# Editing an antibody Fv against nucleoid-associated protein YbaB

The target was nucleoid-associated protein YbaB from Kutzneria.

Target sequence: MTSYNEIYALAEEIDANISKARELAQTAMNRPYTVEIEPNLGTVTVTGAGELIAVDLDPRTLPTTMGRSLGAQVMAAIHHAESVARAAASQEMAPAPEAE

Starting Fv, numbered sequentially along each chain: VH: DVQLQESGPSLVKPSQTLSLTCSVTGDLFFFQAWSWIRKFPGNRLEYMGYVNLLGKQNYNPSLKSRISITRDTSKNQYYLDLNSVTTEDTATYYCANFKLNYWGQGTLVTVSA VL: DIVLTQSPATLSVTPGNSVSLSCRASQSVGIDLHWYQQKSHESPRLLIKAASERLSGIPSRFSGSGSGTDFTLSINSVETEDFGMYFCQQWYSFPFTFGGGTKLEIK

Backbone model:
């Protein structure tokens, strides 16, 4: 028993849901995610699209020597942040529960 | 510690380009992405955009066709160009790091004939 | 763009009293909301990040709460140096929009 008006209302609802899903995907790709550089060396910030925004090193906890391990720790943090951002972006694209 | 200073003209005529420089001192390795923010008369703040550590930009869509943010890392300077200004672009302009926990003092730019 | 609505626009308070400032988002921002203070003739100062995380050096009388669309900045026992403008900003989706501000003034 679907009327002409009911079919149009359903089509509008479907179109609105598709538009919302596209907005959520766009937001997830542009949302910044900040991850700690272990051990307490600073932070790395990336987007869900994999853009590396910044590497912020904490001068109070950095070693005074230019050691080979600092570079490896920063690279490991960058890869970790990119992995976290991809996982978070995938999670963000799932529909949120509606409040009752 | 880290200090930011905006510089540039305080008066710009309509239809011209507003150009500002942010000079950063004390930053050896800490902040590699920089933002521009403006505050209009009436206390409305607008995030204008940023340049990331690789020199790529992301601009507020409301400004996208008119804004350019560039950098010269050898001088530790960051630049804002806003084209085709009108009186509605009159504001105090701030540079800041990406996380917005370090801000410059701000510079008032008036757009008037 | 995500619209942040701050209320009230102006809040008059006698020093020593406590106040709460409201920020409401047009859609959920999770906990990605920051609070700034701007005193007269000064630059904005980040007070609270991620809805409730007070930055180092910020007095304990400042606290933040909320998630989703409704956020509150609380100031217990307001001091004379606290008067000025307070802004919220969402950090969930670019462009990272600000609220219209609440002016905290002496009663």
């Amino acid at each position: 028993m679907t009327s002409y008006n009911e079919i149009y209302a359903l089509a509008e609802e479907i179109d609105a849901n598709i538009s919302k899903a596209r907005e959520l995907a766009q937001t997830a790709m542009n949302r910044p995610y900040t991850v700690e550089i272990e051990p307490n060396l600073g932070t790395v910030t990336v987007t869900g699209a994999g853009e590396l925004i910044a590497v912020d090193l904490d001068p109070r906890t950095l070693p005074t020597t230019m050691g080979r391990s600092l570079g490896a720790q920063v690279m490991a943090a960058i890869h970790h942040a990119e992995s976290v951002a991809r996982a978070a972006a995938s999670q963000e694209m799932a529909p949120a529960p509606e409040a009752e | 510690d880290v200090q930011l200073q905006e510089s540039g003209p305080s008066l710009v005529k309509p239809s011209q380009t507003l150009s500002l420089t942010c000079s950063v001192t004390g930053d050896l390795f800490f902040f590699q992405a920089w933002s521009w923010i403006r505050k209009f008369p009436g206390n409305r703040l607008e995030y204008m955009g940023y340049v990331n550590l690789l020199g790529k930009q992301n601009y507020n869509p409301s400004l996208k066709s008119r804004i350019s943010i560039t950098r010269d890392t050898s001088k530790n300077q960051y630049y804002l160009d806003l084209n085709s200004v009108t009186t509605e672009d009159t504001a105090t302009y701030y540079c800041a790091n990406f996380k917005l926990n370090y801000w410059g003092q701000g510079t008032l730019v008036t757009v008037s004939a | 763009d995500i619209v942040l609505t701050q209320s009230p626009a102006t809040l008059s308070v006698t020093p020593g009293n406590s106040v709460s400032l409201s920020c409401r988002a047009s859609q959920s921002v999770g906990i990605d909301l920051h609070w700034y203070q701007q005193k007269s003739h000064e630059s904005p100062r980040l007070l609270i990040k991620a809805a409730s995380e007070r930055l180092s050096g910020i007095p304990s009388r400042f606290s933040g709460s909320g998630s989703g669309t409704d956020f509150t900045l609380s100031i217990n026992s307001v001091e004379t140096e606290d008067f000025g403008m307070y802004f919220c900003q969402q950090w969930y989706s670019f462009p990272f929009t600000f609220g219209g501000g609440t002016k905290l003034e002496i009663k």

Nothing was tested at the bench; all structures and effects on binding were computed.

## Trial 1

Heavy-chain F31Y left predicted binding essentially unchanged and was not kept. The edit added a hydroxyl to a ring in CDR-H1, but neither version could be placed reliably on the target.

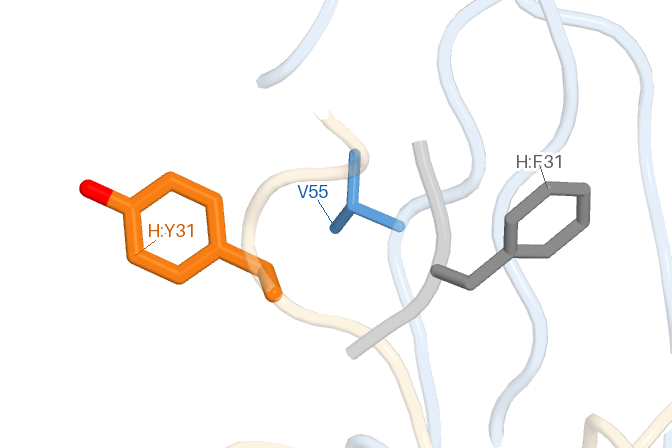
Heavy-chain F31Y near target Val55, with the old binder laid onto the new pose (old side chain gray, new orange, target blue). Only one of the repeated predictions is pictured each time, with dashes for its possible hydrogen bonds; the text counts only contacts that most of the models share.

## Trial 2

Heavy-chain F98L was predicted to diminish binding and was dropped. It removed an aromatic ring from CDR-H3, though with both placements uncertain, no contact could explain the loss.

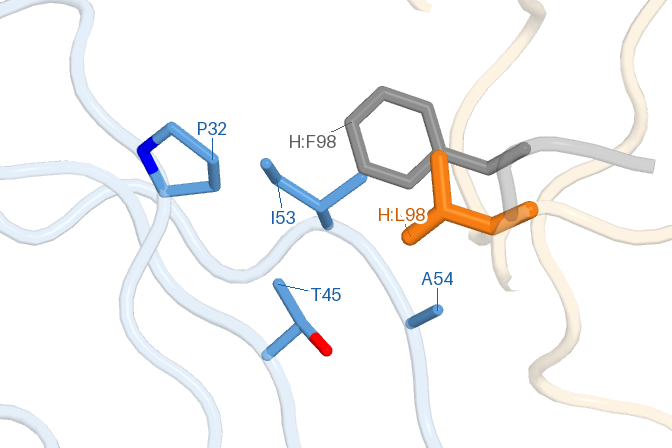
Heavy-chain F98L with target Pro32, Thr45, Ile53 and Ala54.

## Trial 3

With light-chain F94I, the modelled interface improved, giving a new best design so far. A credible binding mode emerged, in which this CDR-L3 residue formed a backbone-to-backbone hydrogen bond with target Asn30. Any gain from the side chain was probably indirect, with compact isoleucine perhaps letting the loop settle closer.

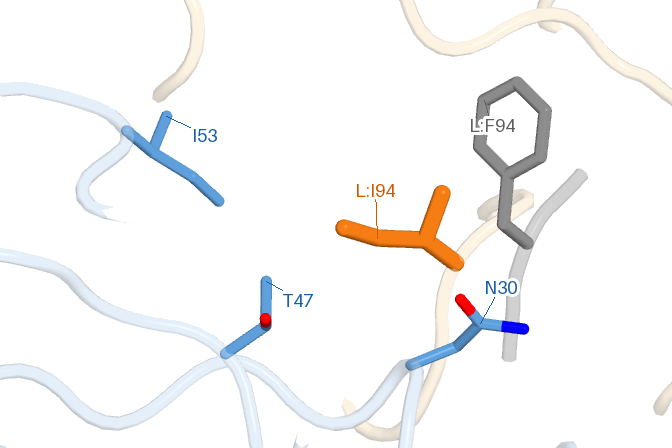
Light-chain F94I with target Asn30, Thr47 and Ile53.

## Trial 4

Heavy-chain F31E, N52I and L53Y with light-chain Y92W were expected to reduce affinity sharply and were discarded. The binding mode became uncertain. Previously, heavy-chain Asn52 had hydrogen-bonded to target Glu51 and the backbone of Leu52, which an isoleucine side chain cannot do. Heavy-chain Phe31 and Leu53 had paired backbones with a target strand, and light-chain Tyr92 had bonded to target Glu92, so blame could not be apportioned.

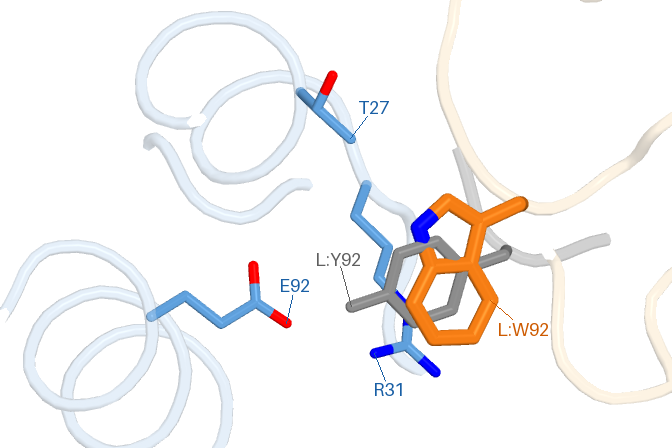
Light-chain Y92W with target Thr27, Arg31 and Glu92.

## Trial 5

Combining heavy-chain F31Y, Y50S and K99R with light-chain S93D gave what was expected to be a much weaker binder. The discarded variant had no dependable placement. Heavy-chain Tyr50 had bonded to target Glu51 and covered Ile53, a reach that serine probably lacked. Hydrogen bonds from heavy-chain Lys99 to target Thr43 and from light-chain Ser93 to the backbone of target Thr27 were also at stake.

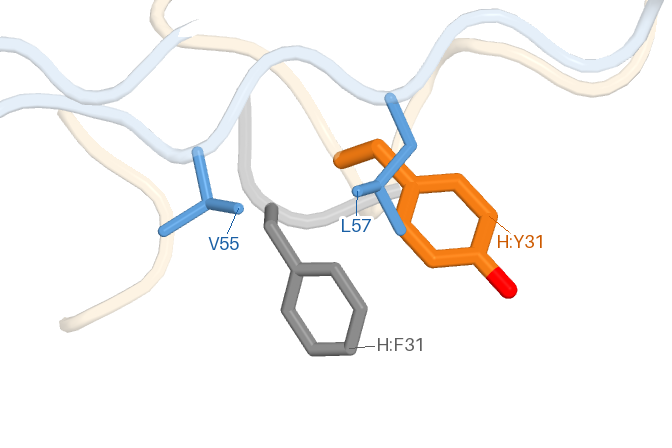
Heavy-chain F31Y near target Val55 and Leu57, with the variant laid onto the earlier design's pose.

## Trial 6

Heavy-chain L28Y, F31I and F98P with light-chain I94Q were predicted to diminish binding greatly and were dropped. No clear arrangement survived. The edits removed rings that had rested on target Val55, Leu57 and Ile53, and replaced the residue paired with target Asn30. Proline may also have distorted CDR-H3.

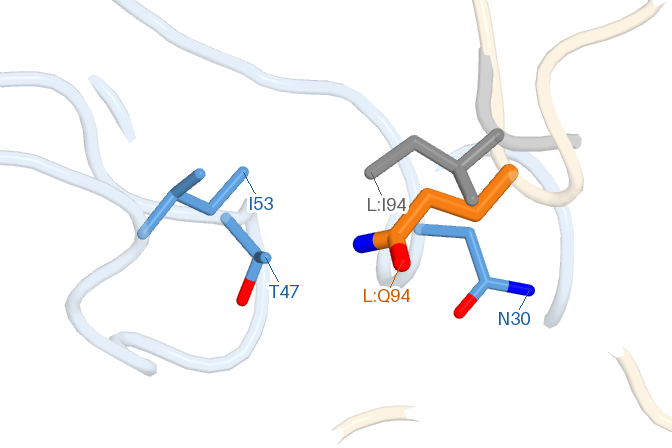
Light-chain I94Q with target Asn30, Thr47 and Ile53.

## Trial 7

Heavy-chain Q32S with light-chain D32R and W91D was expected to enhance affinity, and all were carried forward. Heavy-chain Ser32 preserved the hydrogen bond to target Asp56. Light-chain Arg32 lay against target Arg31 and bonded to the backbone of Pro32, where aspartate had only grazed Arg31. Light-chain Asp91 gave up most of tryptophan's contact with target Pro32.

Elsewhere, light-chain Tyr92 gained hydrogen bonds to target Arg31, and heavy-chain Phe98 reached target Thr45. The added contacts may have outweighed the repulsion between neighbouring arginines, but no edit was tested alone.

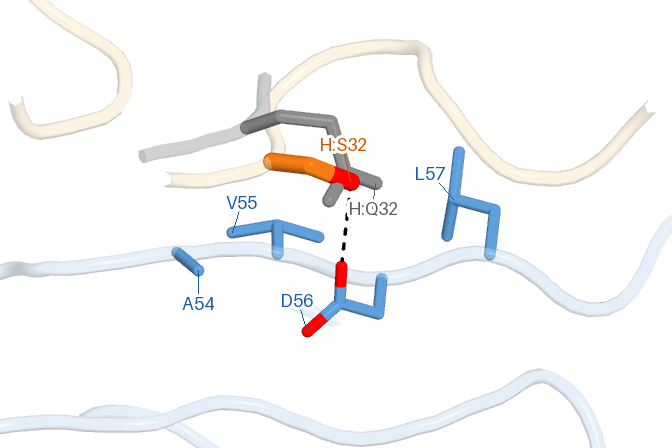
Heavy-chain Q32S with target Ala54, Val55, Asp56 and Leu57.

## Trial 8

Light-chain S93T made no appreciable difference to predicted affinity and was not kept. Both residues lay against target Thr27 in a helix and hydrogen-bonded to its backbone, suggesting that either small hydroxyl side chain sufficed.

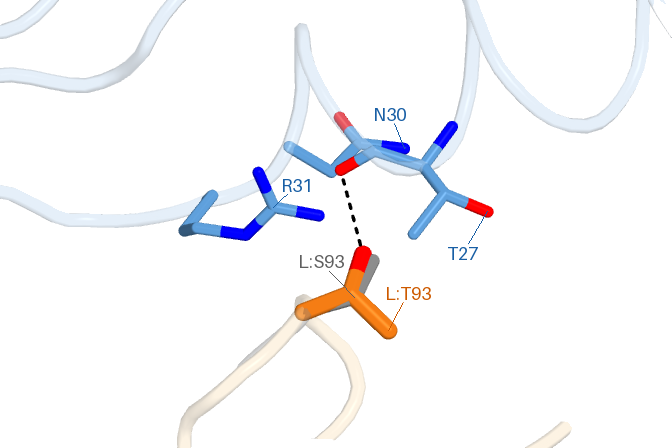
Light-chain S93T with target Thr27, Asn30 and Arg31.

## Trial 9

After heavy-chain D27Y and Y50R with light-chain Y92W, the modelled interface deteriorated, and the best design so far stood. Heavy-chain Arg50 and Lys56 gained salt bridges to target Glu51, but heavy-chain Tyr27 lost aspartate's contact with target Pro59. Light-chain Trp92 lost tyrosine's side-chain bond to target Arg31 and its contact with Thr27, while its neighbours lost their bonds to target Thr27 and Asn30. The salt bridges apparently could not offset these losses.

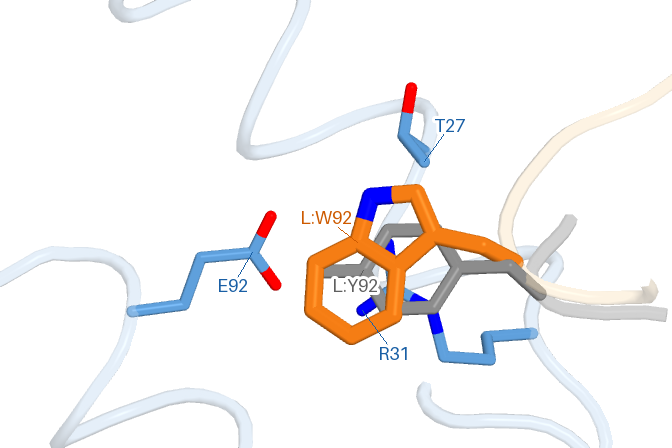
Light-chain Y92W with target Thr27, Arg31 and Glu92.

## Trial 10

Heavy-chain F98L, now on the best design so far, was expected to reduce affinity markedly and was again dropped. Leucine still touched target Thr45 and Ile53 but no longer reached Pro32. Heavy-chain Tyr50 also lost packing against target Glu51, as did light-chain Tyr92 against target Thr27. This isolated edit suggested that the broad phenylalanine ring spanned the patch and steadied both chains.

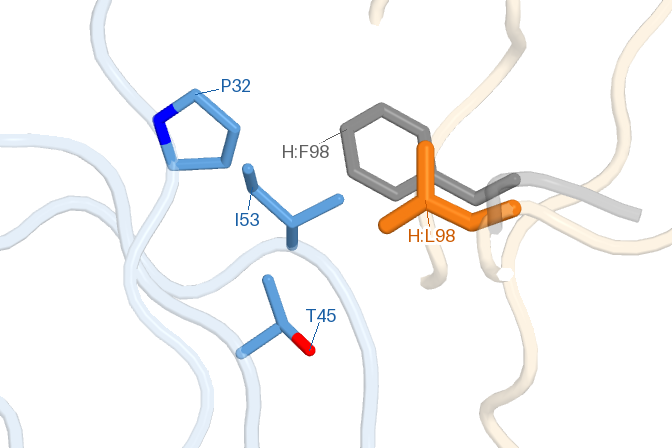
Heavy-chain F98L with target Pro32, Thr45 and Ile53.

## Trial 11

Heavy-chain F30L, A33I and L53E with light-chain Y92G were predicted to diminish binding severely and were rejected. The placement became unreliable. Heavy-chain Ala33 and Leu53 had sat against a hydrophobic target strand around Ile53, where extra bulk or charge may have fitted poorly. Glycine also removed the ring that had covered target Thr27 and Arg31.

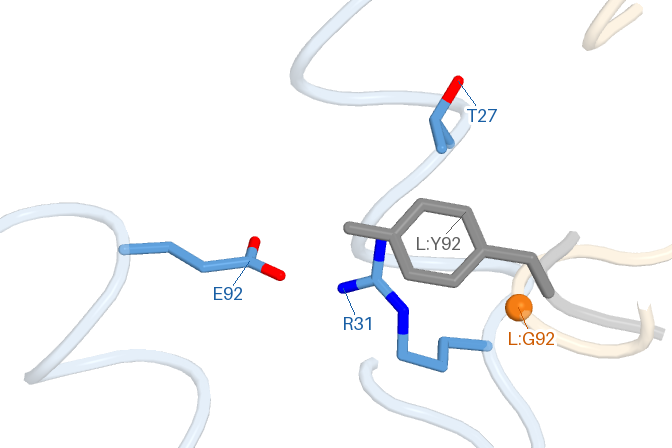
Light-chain Y92G with target Thr27, Arg31 and Glu92.

## Trial 12

The variant with heavy-chain F31Y, L53W and K99N was expected to be a weaker binder and was set aside. Heavy-chain Trp53 lost the backbone bond to target Ile53 and contact with Ala54 and Val55, perhaps through excess bulk. Heavy-chain Tyr31 held target Val55 but lost Leu57, and heavy-chain Asn99 bonded to target Thr34 instead of Thr43. Salt bridges appeared at target Glu51 and Glu36, while heavy-chain Tyr50 and Asn52 lost their hydrogen bonds to that same Glu51.

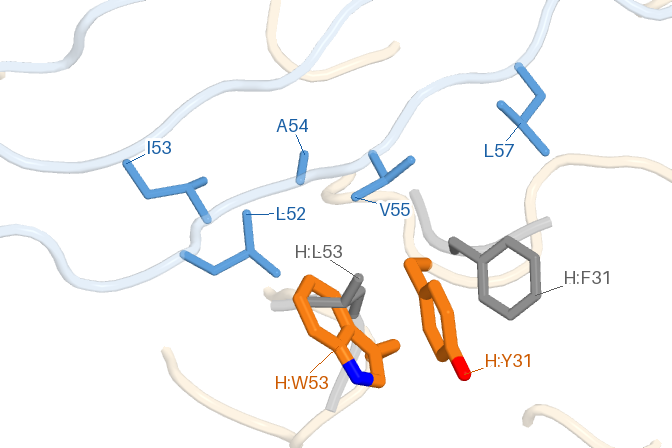
Heavy-chain L53W and F31Y with target Leu52, Ile53, Ala54, Val55 and Leu57.

## Trial 13

The modelled interface deteriorated badly with heavy-chain L28K, F98L and K99T plus light-chain I94L, and none was kept. No convincing complex remained. Losing heavy-chain Phe98, which had bridged target Pro32, Thr45 and Ile53, had already been costly alone, so the other edits could not be judged.

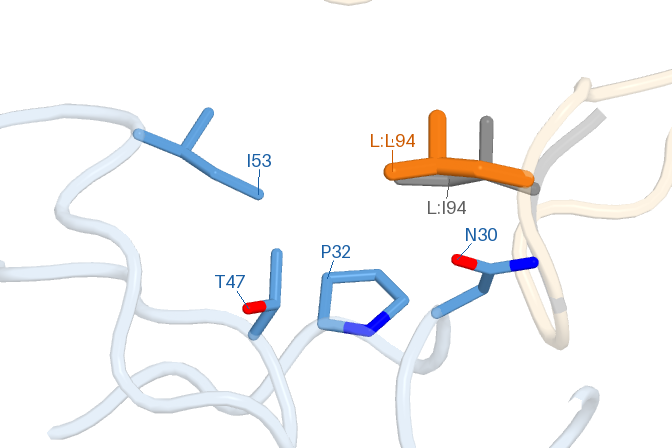
Light-chain I94L with target Asn30, Pro32, Thr47 and Ile53.

## Trial 14

Heavy-chain F30Q, L53I and K99H with light-chain S93T were predicted to boost binding and became part of the best design so far. Heavy-chain Ile53 and light-chain Thr93 kept their predecessors' contacts. Heavy-chain Gln30 lay against target Pro59, where phenylalanine had only brushed Val55, and heavy-chain His99 bonded to target Thr45 instead of Thr43.

CDR-H1 rearranged its contacts: Phe31 released target Val55, while heavy-chain Phe29 paired backbones with target Leu57 and heavy-chain Ser32 added bonds to target Val55 and Asp56. Heavy-chain Phe98 lost target Thr45. The richer hydrogen bonding along the strand may explain the gain, though no single edit could be credited.

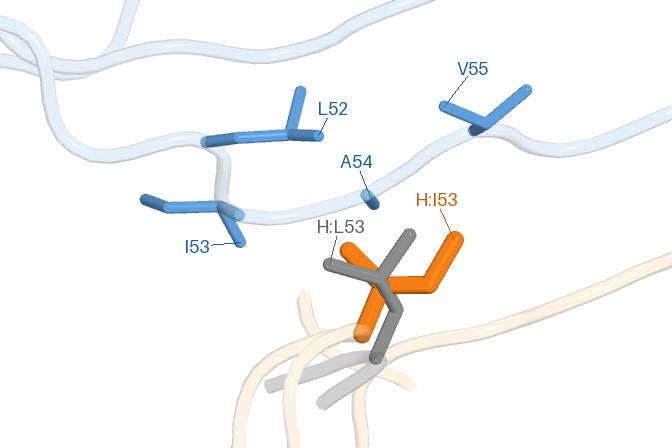
Heavy-chain L53I with target Leu52, Ile53, Ala54 and Val55.

## Trial 15

Heavy-chain S32F and Y50N with light-chain R32Y and Y92D were expected to reduce affinity steeply and were discarded. The binding mode was no longer well defined. Each replaced residue had hydrogen-bonded to the target, and phenylalanine in particular could not reproduce the serine hydroxyl's bonding around target Val55 and Asp56.

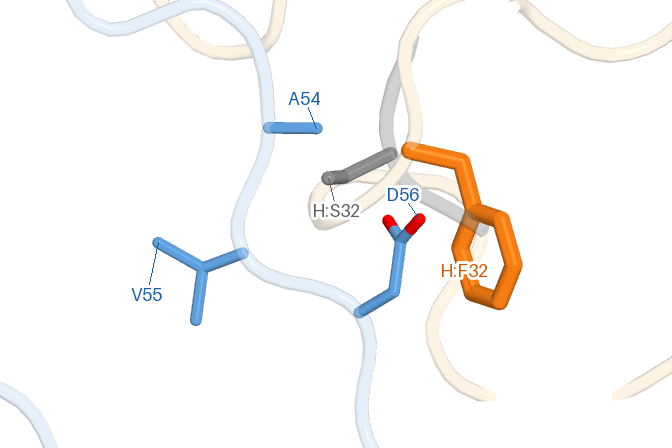
Heavy-chain S32F near target Ala54, Val55 and Asp56, with the variant laid onto the earlier design's pose.

## Trial 16

With light-chain F96L, predicted binding held steady, and the edit was not adopted. Phenylalanine had touched target Pro32, whereas leucine made no lasting contact. This ring seemed dispensable, perhaps because other residues also covered that proline.

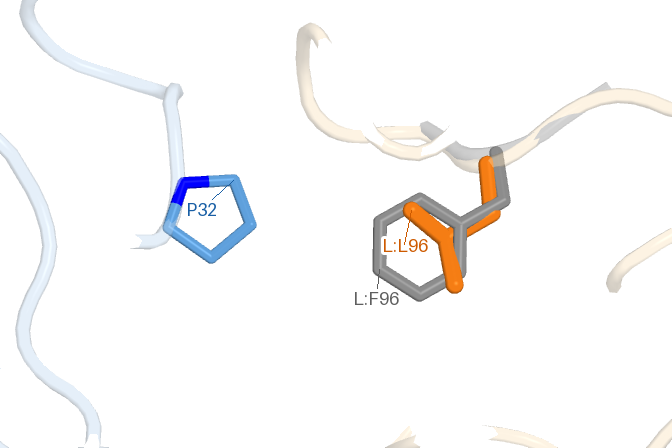
Light-chain F96L with target Pro32.

## Trial 17

Heavy-chain F31I and N58H with light-chain Y92L were predicted to diminish binding and were dropped. Heavy-chain position 31 still only skimmed target Asp56, and heavy-chain His58 gained a hydrogen bond to target Glu51. Light-chain Leu92 kept packing against target Arg31 but lost Thr27 and the bonds to Arg31 and Glu92. Light-chain Thr93 also lost its bond to target Thr27, making the missing tyrosine the likeliest cause.

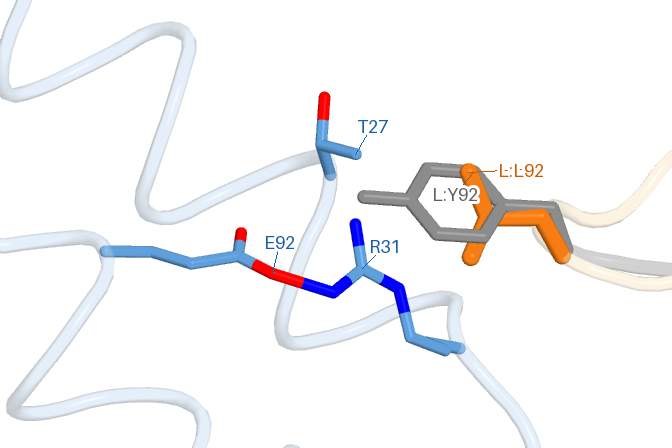
Light-chain Y92L with target Thr27, Arg31 and Glu92.

## What the predictions favor

The overall best design came from trial 14 and carried heavy-chain F30Q, Q32S, L53I and K99H with light-chain D32R, W91D, S93T and F94I. It was expected to be a far stronger binder than the start, although its modelled interface was only moderately certain.

Final sequence: VH: DVQLQESGPSLVKPSQTLSLTCSVTGDLFQFSAWSWIRKFPGNRLEYMGYVNILGKQNYNPSLKSRISITRDTSKNQYYLDLNSVTTEDTATYYCANFHLNYWGQGTLVTVSA VL: DIVLTQSPATLSVTPGNSVSLSCRASQSVGIRLHWYQQKSHESPRLLIKAASERLSGIPSRFSGSGSGTDFTLSINSVETEDFGMYFCQQDYTIPFTFGGGTKLEIK

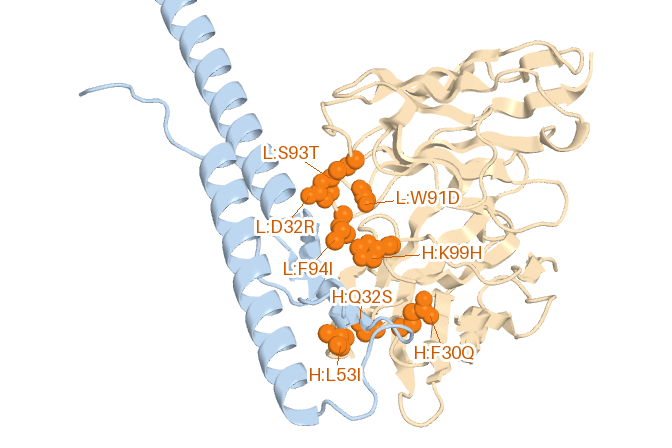
The final complex, with the target pale blue, the binder pale orange and side chains differing from the start as orange spheres.

Along the target strand from Ile53 to Leu57, the predictions favored backbone pairing through heavy-chain positions 29 and 53, with a medium aliphatic side chain at 53 and a small polar one at 32. Heavy-chain Tyr50 and Asn52 supplied hydrogen bonds to target Glu51. Heavy-chain Phe98 over target Pro32 and Ile53 had the clearest support from an isolated edit.

Against target Thr27 to Arg31, the predictions favored light-chain tyrosine at 92, serine or threonine at 93, and isoleucine over phenylalanine at 94. They argued against leucine at heavy-chain 98 and, less directly because those edits came in groups, against bulk or charge at heavy-chain 53, replacing light-chain Tyr92, and trading established hydrogen bonds for new salt bridges.